Scientist: The surface this minibinder covers, on a phosphotransferase from Gammaproteobacteria, is made of an exposed strand, a neighboring helix and nearby loops.

The target sequence is: MCLLEAVLAWDEQTIRCTTDSHRDPRNPLRSDERLSALHLCEYGAQAMAVHGGLLARLEHGGTAAPGMLAALREVEFAVERIDDIEGPLTVVAHKKIVGPTGWLYEFEVAAGARWLARGRVSVIRP

The starting binder is: VTSLELLLVALAAALSKGKSPEDFREAVRIAQKMKDENPDQPYEVSVEETPDGRFRLDIVLKGQ

In silico complex, binder last:
Amino acid sequence: MCLLEAVLAWDEQTIRCTTDSHRDPRNPLRSDERLSALHLCEYGAQAMAVHGGLLARLEHGGTAAPGMLAALREVEFAVERIDDIEGPLTVVAHKKIVGPTGWLYEFEVAAGARWLARGRVSVIRP
Amino acid sequence: VTSLELLLVALAAALSKGKSPEDFREAVRIAQKMKDENPDQPYEVSVEETPDGRFRLDIVLKGQ
């Protein structure tokens, strides 16, 4: 299920995506008509996955190597819910470590100048 | 649905009922109970309150 709607920019280290999916009443992650800020972790993870796919096409002409989510670390939230936040979300993911056994990204989610969540997400090769 | 998605759904459901920092701790306790009752759940969950009253969440695959 894709929570991100567009890639605004990317390079070998960073991706920036945008979406309005947090305001969609049909968003399947909603509970009691609310969308918890905890789901911003999934937004961050999806930005990392998209970036991995783009890098694979650039470097090898292929697809990203499969990986298993290993951790969400030190994720801070500025809000409790996001379904009522006006304007698009911007999801930024920065590649920090790439190794043979996995990779680590930092992510940030904001609405305009208002940061909503930030933290680290990592993947291991199974 | 992945084990991480289930954990996030349980945490989100608990948070939707409350508006205070204690609700994050309660959601983590609920998620931990679900994990203990489902031993093939592979993640450890912890929550810390920061000095400025926000919450810091860690969800880490066991052995990482």

How do they fit together?

Colleague: All structures and outcomes here are computed predictions, with no experimental measurement behind them. The binder's second strand pairs with the target strand, with binder L57, I59 and L61 making backbone hydrogen bonds along target A70 to V75. The binder's first helix lies against target L38, H39, L69 and L72.

Scientist: What does T2S do?

Colleague: Predicted affinity stays about level. Neither side chain at this loop position holds a steady contact with the target, and the starting design remains the current lead.

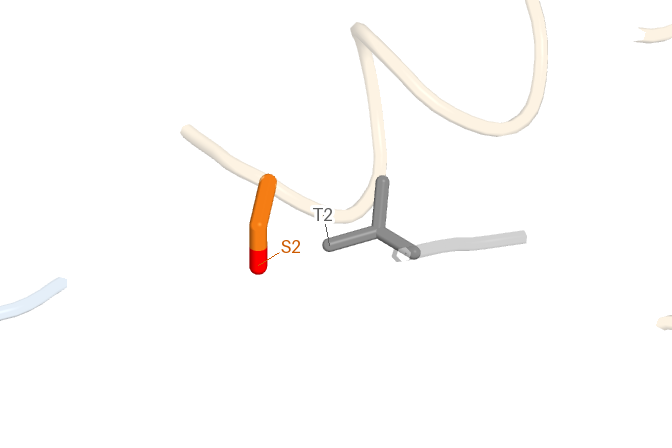
T2S is shown with the old side chain gray and the new one orange; target residues, blue in close-ups, are too distant to appear. Throughout, dashed lines are the polar contacts of just the one model drawn; the text goes by what most predictions agree on, which may be fewer bonds.

Scientist: And E22L?

Colleague: It outperforms the start in silico and becomes the current lead. The loop glutamate had no stable partner, whereas leucine rests against target E80. The gain may come from that packing, from removing a negative charge near an acidic residue, or both.

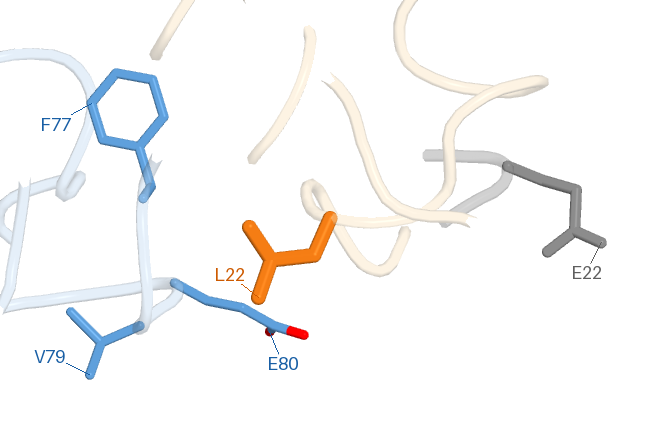
E22L is shown with target F77, V79 and E80.

Scientist: How does L11Y/L22S fare?

Colleague: Predicted affinity decreases, so both changes are dropped. In the first helix, tyrosine leans on target L38, which leucine only grazed, but serine gives up the contact with target E80. Binder L57 also loses a backbone hydrogen bond to target E74. Neither change can be blamed alone.

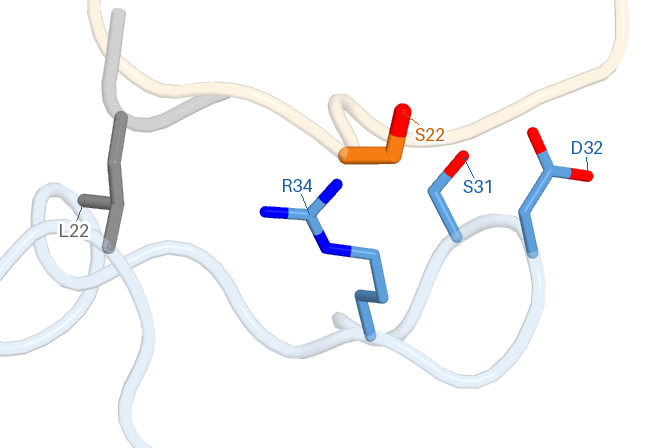
L22S is shown with target S31, D32 and R34.

Scientist: What about I59Y/L61M, in the pairing strand?

Colleague: The calculation disfavors it. Both positions keep their backbone hydrogen bonds, while tyrosine adds contact with target L69 and methionine with target I124. The added contacts don't explain the decline, and the current lead stands.

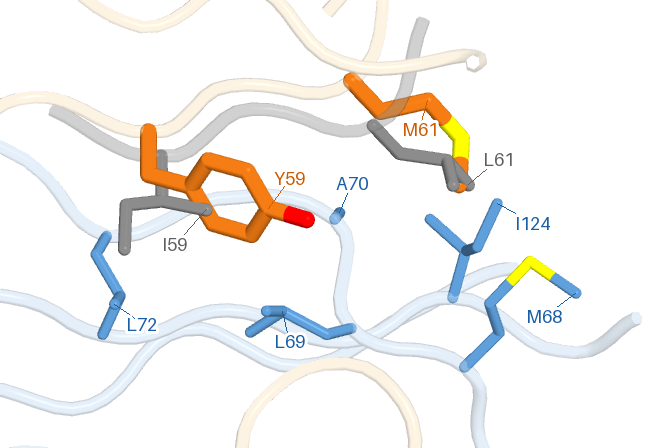
I59Y/L61M is shown with target M68, L69, A70, L72 and I124.

Scientist: And L11I?

Colleague: It roughly ties with the current lead in silico and isn't kept. Isoleucine sits more snugly against target L38 than leucine did, but that closer hydrophobic contact brings no evident benefit.

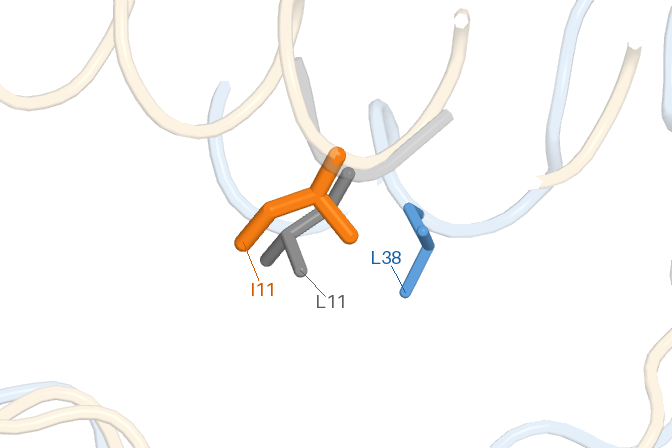
L11I is shown beside target L38.

Scientist: What happens with L4V/E5W/L22R/R56A?

Colleague: Predicted affinity decreases sharply, and the design is discarded. In the current lead, these four positions provide packing against target L69, L72, E42 and E80, plus a salt bridge to target E76. The altered binder can't be placed reliably, so its contacts and the responsible change are unknown.

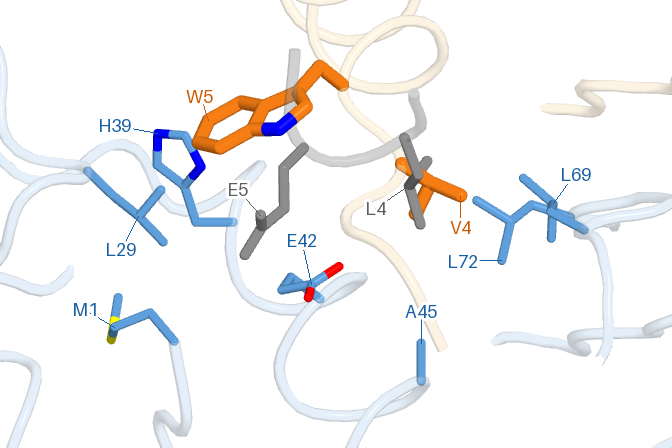
L4V/E5W is shown with target residues including H39, E42, L69 and L72.

Scientist: And V9K/R56K?

Colleague: This pair is favored by the calculation and carried forward. In the first helix, valine only brushed target L29 and H39; the longer lysine lies against both and hydrogen-bonds to the backbone of target P28. On the strand, R56K shifts the salt bridge from target E76 to E74. Either change could account for the gain.

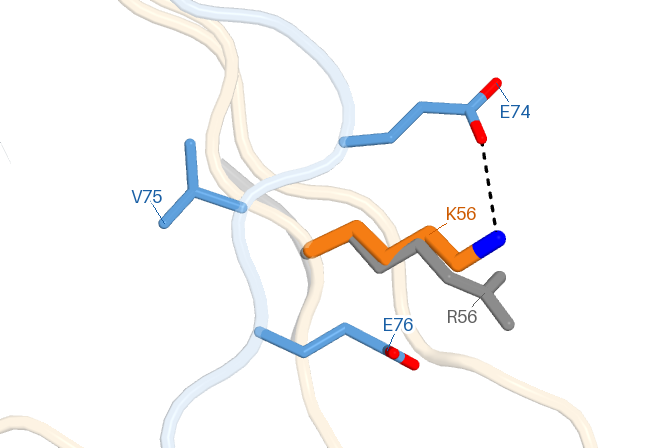
R56K is shown with target E74, V75 and E76.

Scientist: What does V1I/V60L do?

Colleague: It underperforms the current lead in silico and is set aside. The binder's first residue has no lasting contact either way, and leucine covers target A71 and R73 as valine did. Valine's preference for strands might matter, but the contacts offer no explanation.

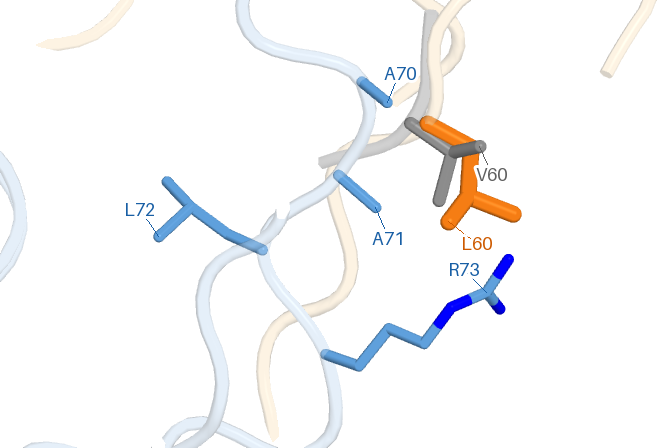
V60L is shown with target A70, A71, L72 and R73.

Scientist: How about L6E?

Colleague: Predicted affinity increases, making this the current lead. Neither residue at this helix position engages the target, so the effect is probably indirect. The helix may settle differently, since binder E5 now meets target L69 and binder L8 meets target L72. Binder K19 also gains a backbone hydrogen bond to target R34.

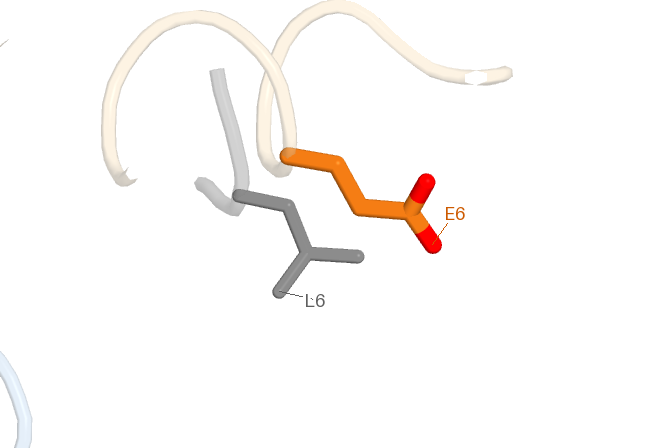
L6E is shown, with no target residue near enough to draw.

Scientist: And L61R?

Colleague: The calculation is indifferent, so leucine stays. Arginine preserves the backbone hydrogen bond with target A70 and the contact with target M68, though it no longer packs against that alanine. Backbone pairing may be what allows such different side chains here.

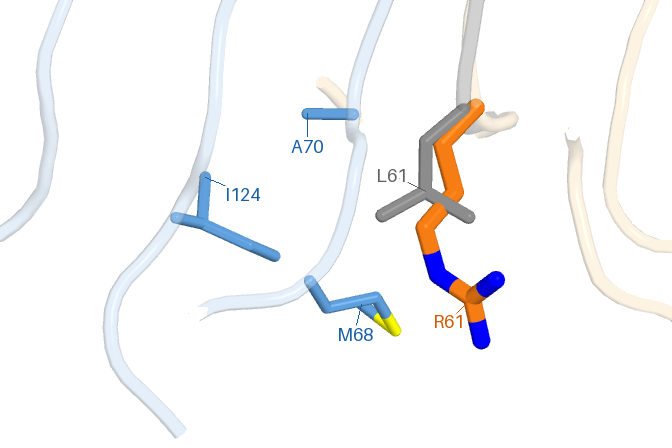
L61R is shown with target M68, A70 and I124.

Scientist: What comes of A13E/A14L?

Colleague: Predicted affinity is essentially unchanged, and the pair isn't adopted. Glutamate skims target S31 just as alanine did, and the adjacent helix position has no steady contact as either alanine or leucine.

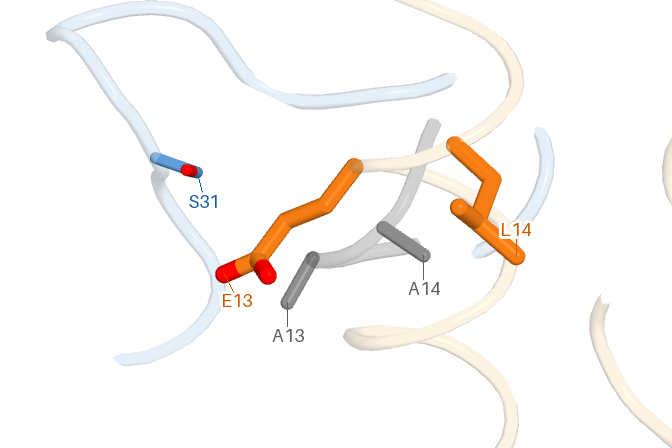
A13E/A14L is shown with target S31.

Scientist: What about E5A?

Colleague: It underperforms by a wide margin in silico, so glutamate stays. Binder E5 sits near target E42, and removing a like charge might seem helpful. However, alanine loses the packing against target L69, binder L8 leaves target L72, and binder G18 and K19 lose backbone hydrogen bonds to target R34. Glutamate may help seat the whole helix despite its charge.

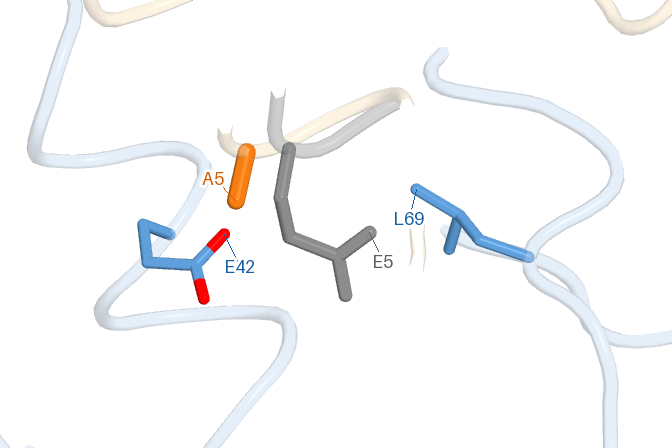
E5A is shown with target E42 and L69.

Scientist: And N38H?

Colleague: Predicted affinity decreases, and the change is dropped. This binder loop position has no persistent target contact before or after, so the interface doesn't reveal why.

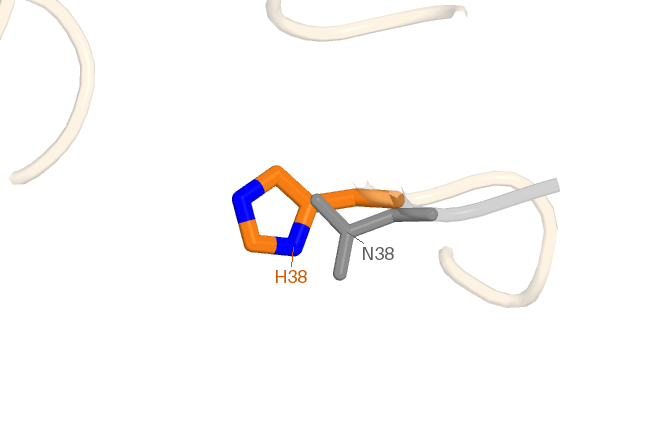
N38H is shown, with no target residue within drawing range.

Scientist: How does T2S/E49P compare?

Colleague: It comes out about even in silico, leaving the current lead in place. Neither position engages the target in either form. Proline often disrupts strands, yet it appears tolerated at this spot in the binder's first strand.

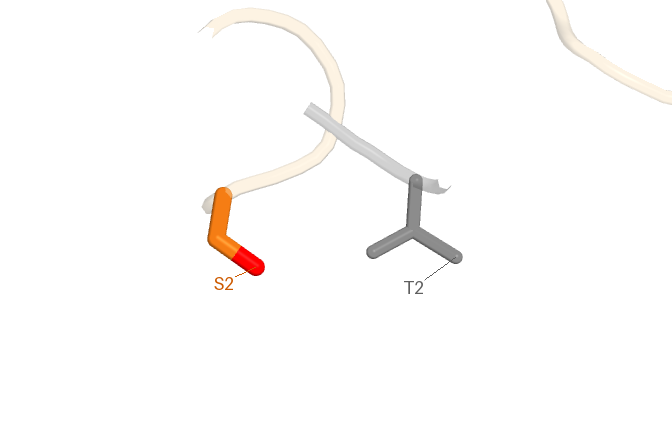
T2S is shown, with no target residue close enough to include.

Scientist: What does F24V do?

Colleague: The calculation strongly disfavors it, so phenylalanine is retained. From the binder's second helix, its ring reaches target F77, while the smaller valine makes no steady contact. Binder S16 also loses its hold on target S31 and R34. The ring plausibly supplies aromatic packing and helps support the binder's shape.

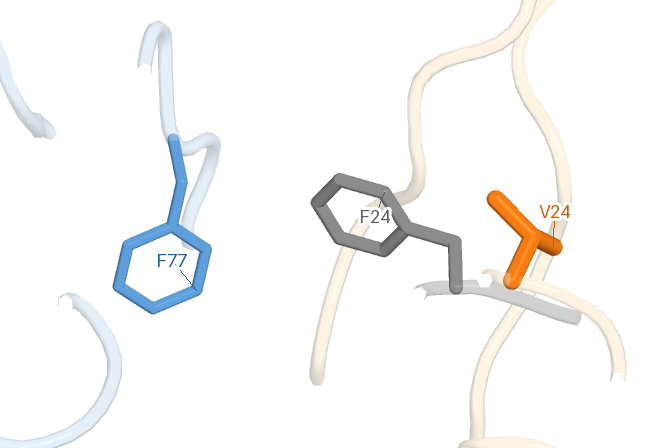
F24V is shown with target F77.

Scientist: And E5R/Y43D/R54G/F55T?

Colleague: Predicted affinity decreases steeply, and none of these is kept. Arginine forms a salt bridge with target E42, and threonine gains a backbone hydrogen bond with target F77. However, aspartate loses tyrosine's hydrogen bond to the backbone of target L69, and binder F24 parts from target F77. Glycine, replacing a residue with only glancing contacts, may loosen the strand. The four effects can't be separated.

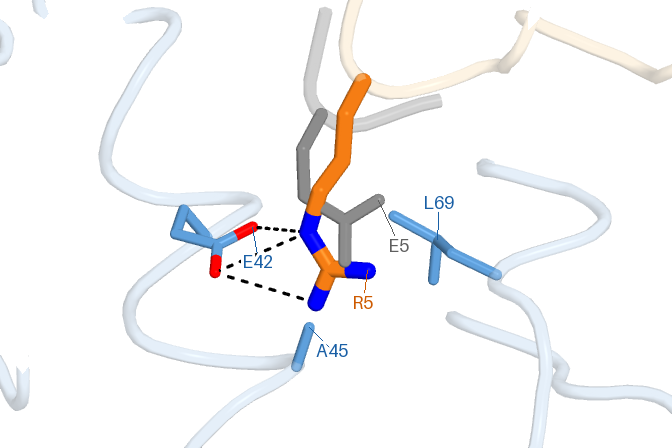
E5R is shown with target E42, A45 and L69.

Scientist: What about A13E alone?

Colleague: It makes little difference to predicted affinity and isn't adopted. Glutamate now hydrogen-bonds to target S31, which alanine hardly reached. Other contacts from that helix to target H39, L69 and L72 fall away, perhaps offsetting the new bond.

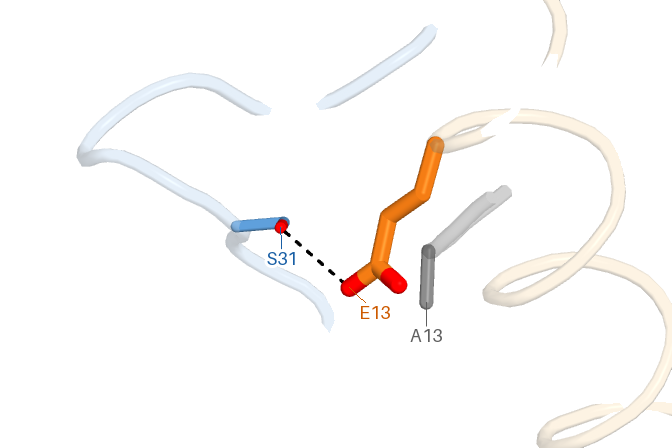
A13E is shown beside target S31.

Scientist: How does V1M/A13E/Y43F/L61R fare?

Colleague: It outperforms the current lead in silico, and all four changes carry forward. Methionine, like valine, has no steady partner, while glutamate hydrogen-bonds to target S31 near the like-charged D32. Phenylalanine lacks tyrosine's bond to target L69, and arginine only grazes target A70, losing the backbone pairing there. Meanwhile, binder A12 and L15 settle against target L38, which may compensate. A13E and L61R were each neutral alone, suggesting that the other changes or the combination matter.

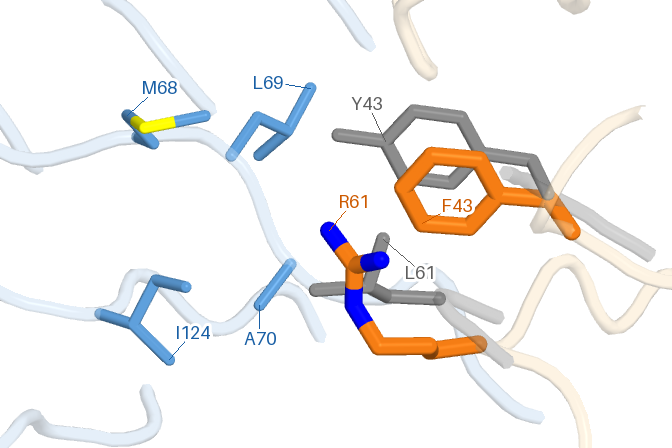
Y43F/L61R is shown with target M68, L69, A70 and I124.

Scientist: And T2S/S20D?

Colleague: Predicted affinity increases, and both are kept. T2S again makes no stable contact and was neutral alone, which points tentatively to S20D. Yet that change replaces an unengaged loop serine with a negative charge near target E80, and binder F55 loses contact with target F77. The contacts leave this gain unexplained.

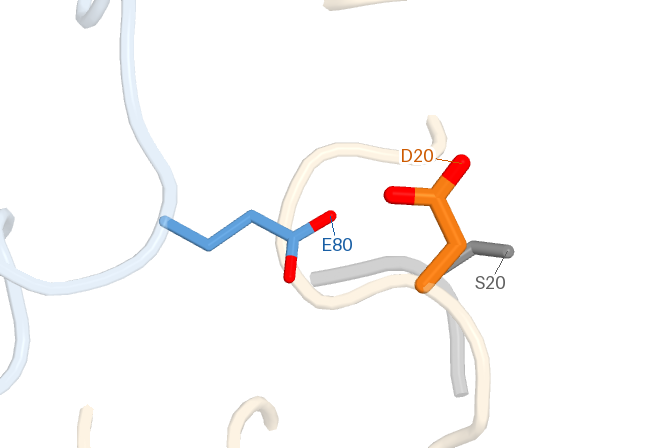
S20D is shown beside target E80.

Scientist: Which design is best overall?

Colleague: That last one, which far outperforms the start in silico. It carries V1M/T2S/L6E/V9K/A13E/S20D/E22L/Y43F/R56K/L61R.

Its sequence is: MSSLEELLKALAEALSKGKDPLDFREAVRIAQKMKDENPDQPFEVSVEETPDGRFKLDIVRKGQ

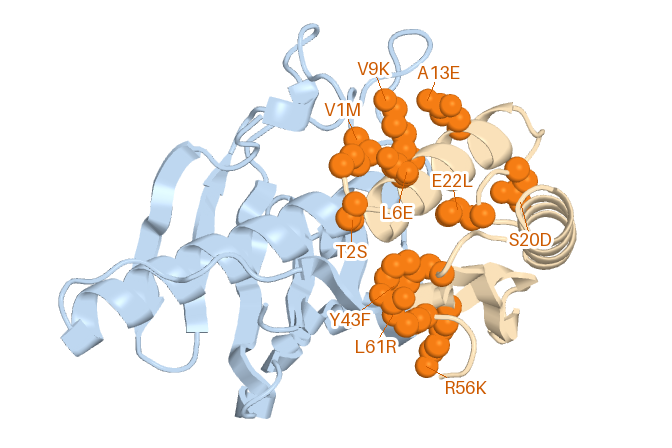
The whole final complex is shown with the target pale blue, the binder pale orange and side chains that differ from the start as orange spheres.

Scientist: So what does this target want from a binder?

Colleague: The predictions favor a paired strand beside a largely hydrophobic helix face. On the strand, binder L57 and I59 make backbone hydrogen bonds to target L72, E74 and V75, with nonpolar side chains covering target F77 and L72. Binder V60 rests on target R73, and K56 offers a positive charge to target E74 and E76.

On the helix, binder L4, L8, L11, A12 and L15 cover target L38 and the stretch from L69 to L72, while the long binder K9 reaches target H39. The calculation also favors leucine at binder position 22, against target V79 and E80, and glutamate at binder position 6, outside the interface.

The predictions argue most clearly against shrinking binder E5 to alanine or F24 to valine, although that ring isn't among the final design's main contacts. Designs with bulkier residues at binder positions 59 or 60 also underperform in silico, each with another change alongside. Charge pairing alone is a poor guide here, since the best design keeps binder E5 and D20 near target glutamates.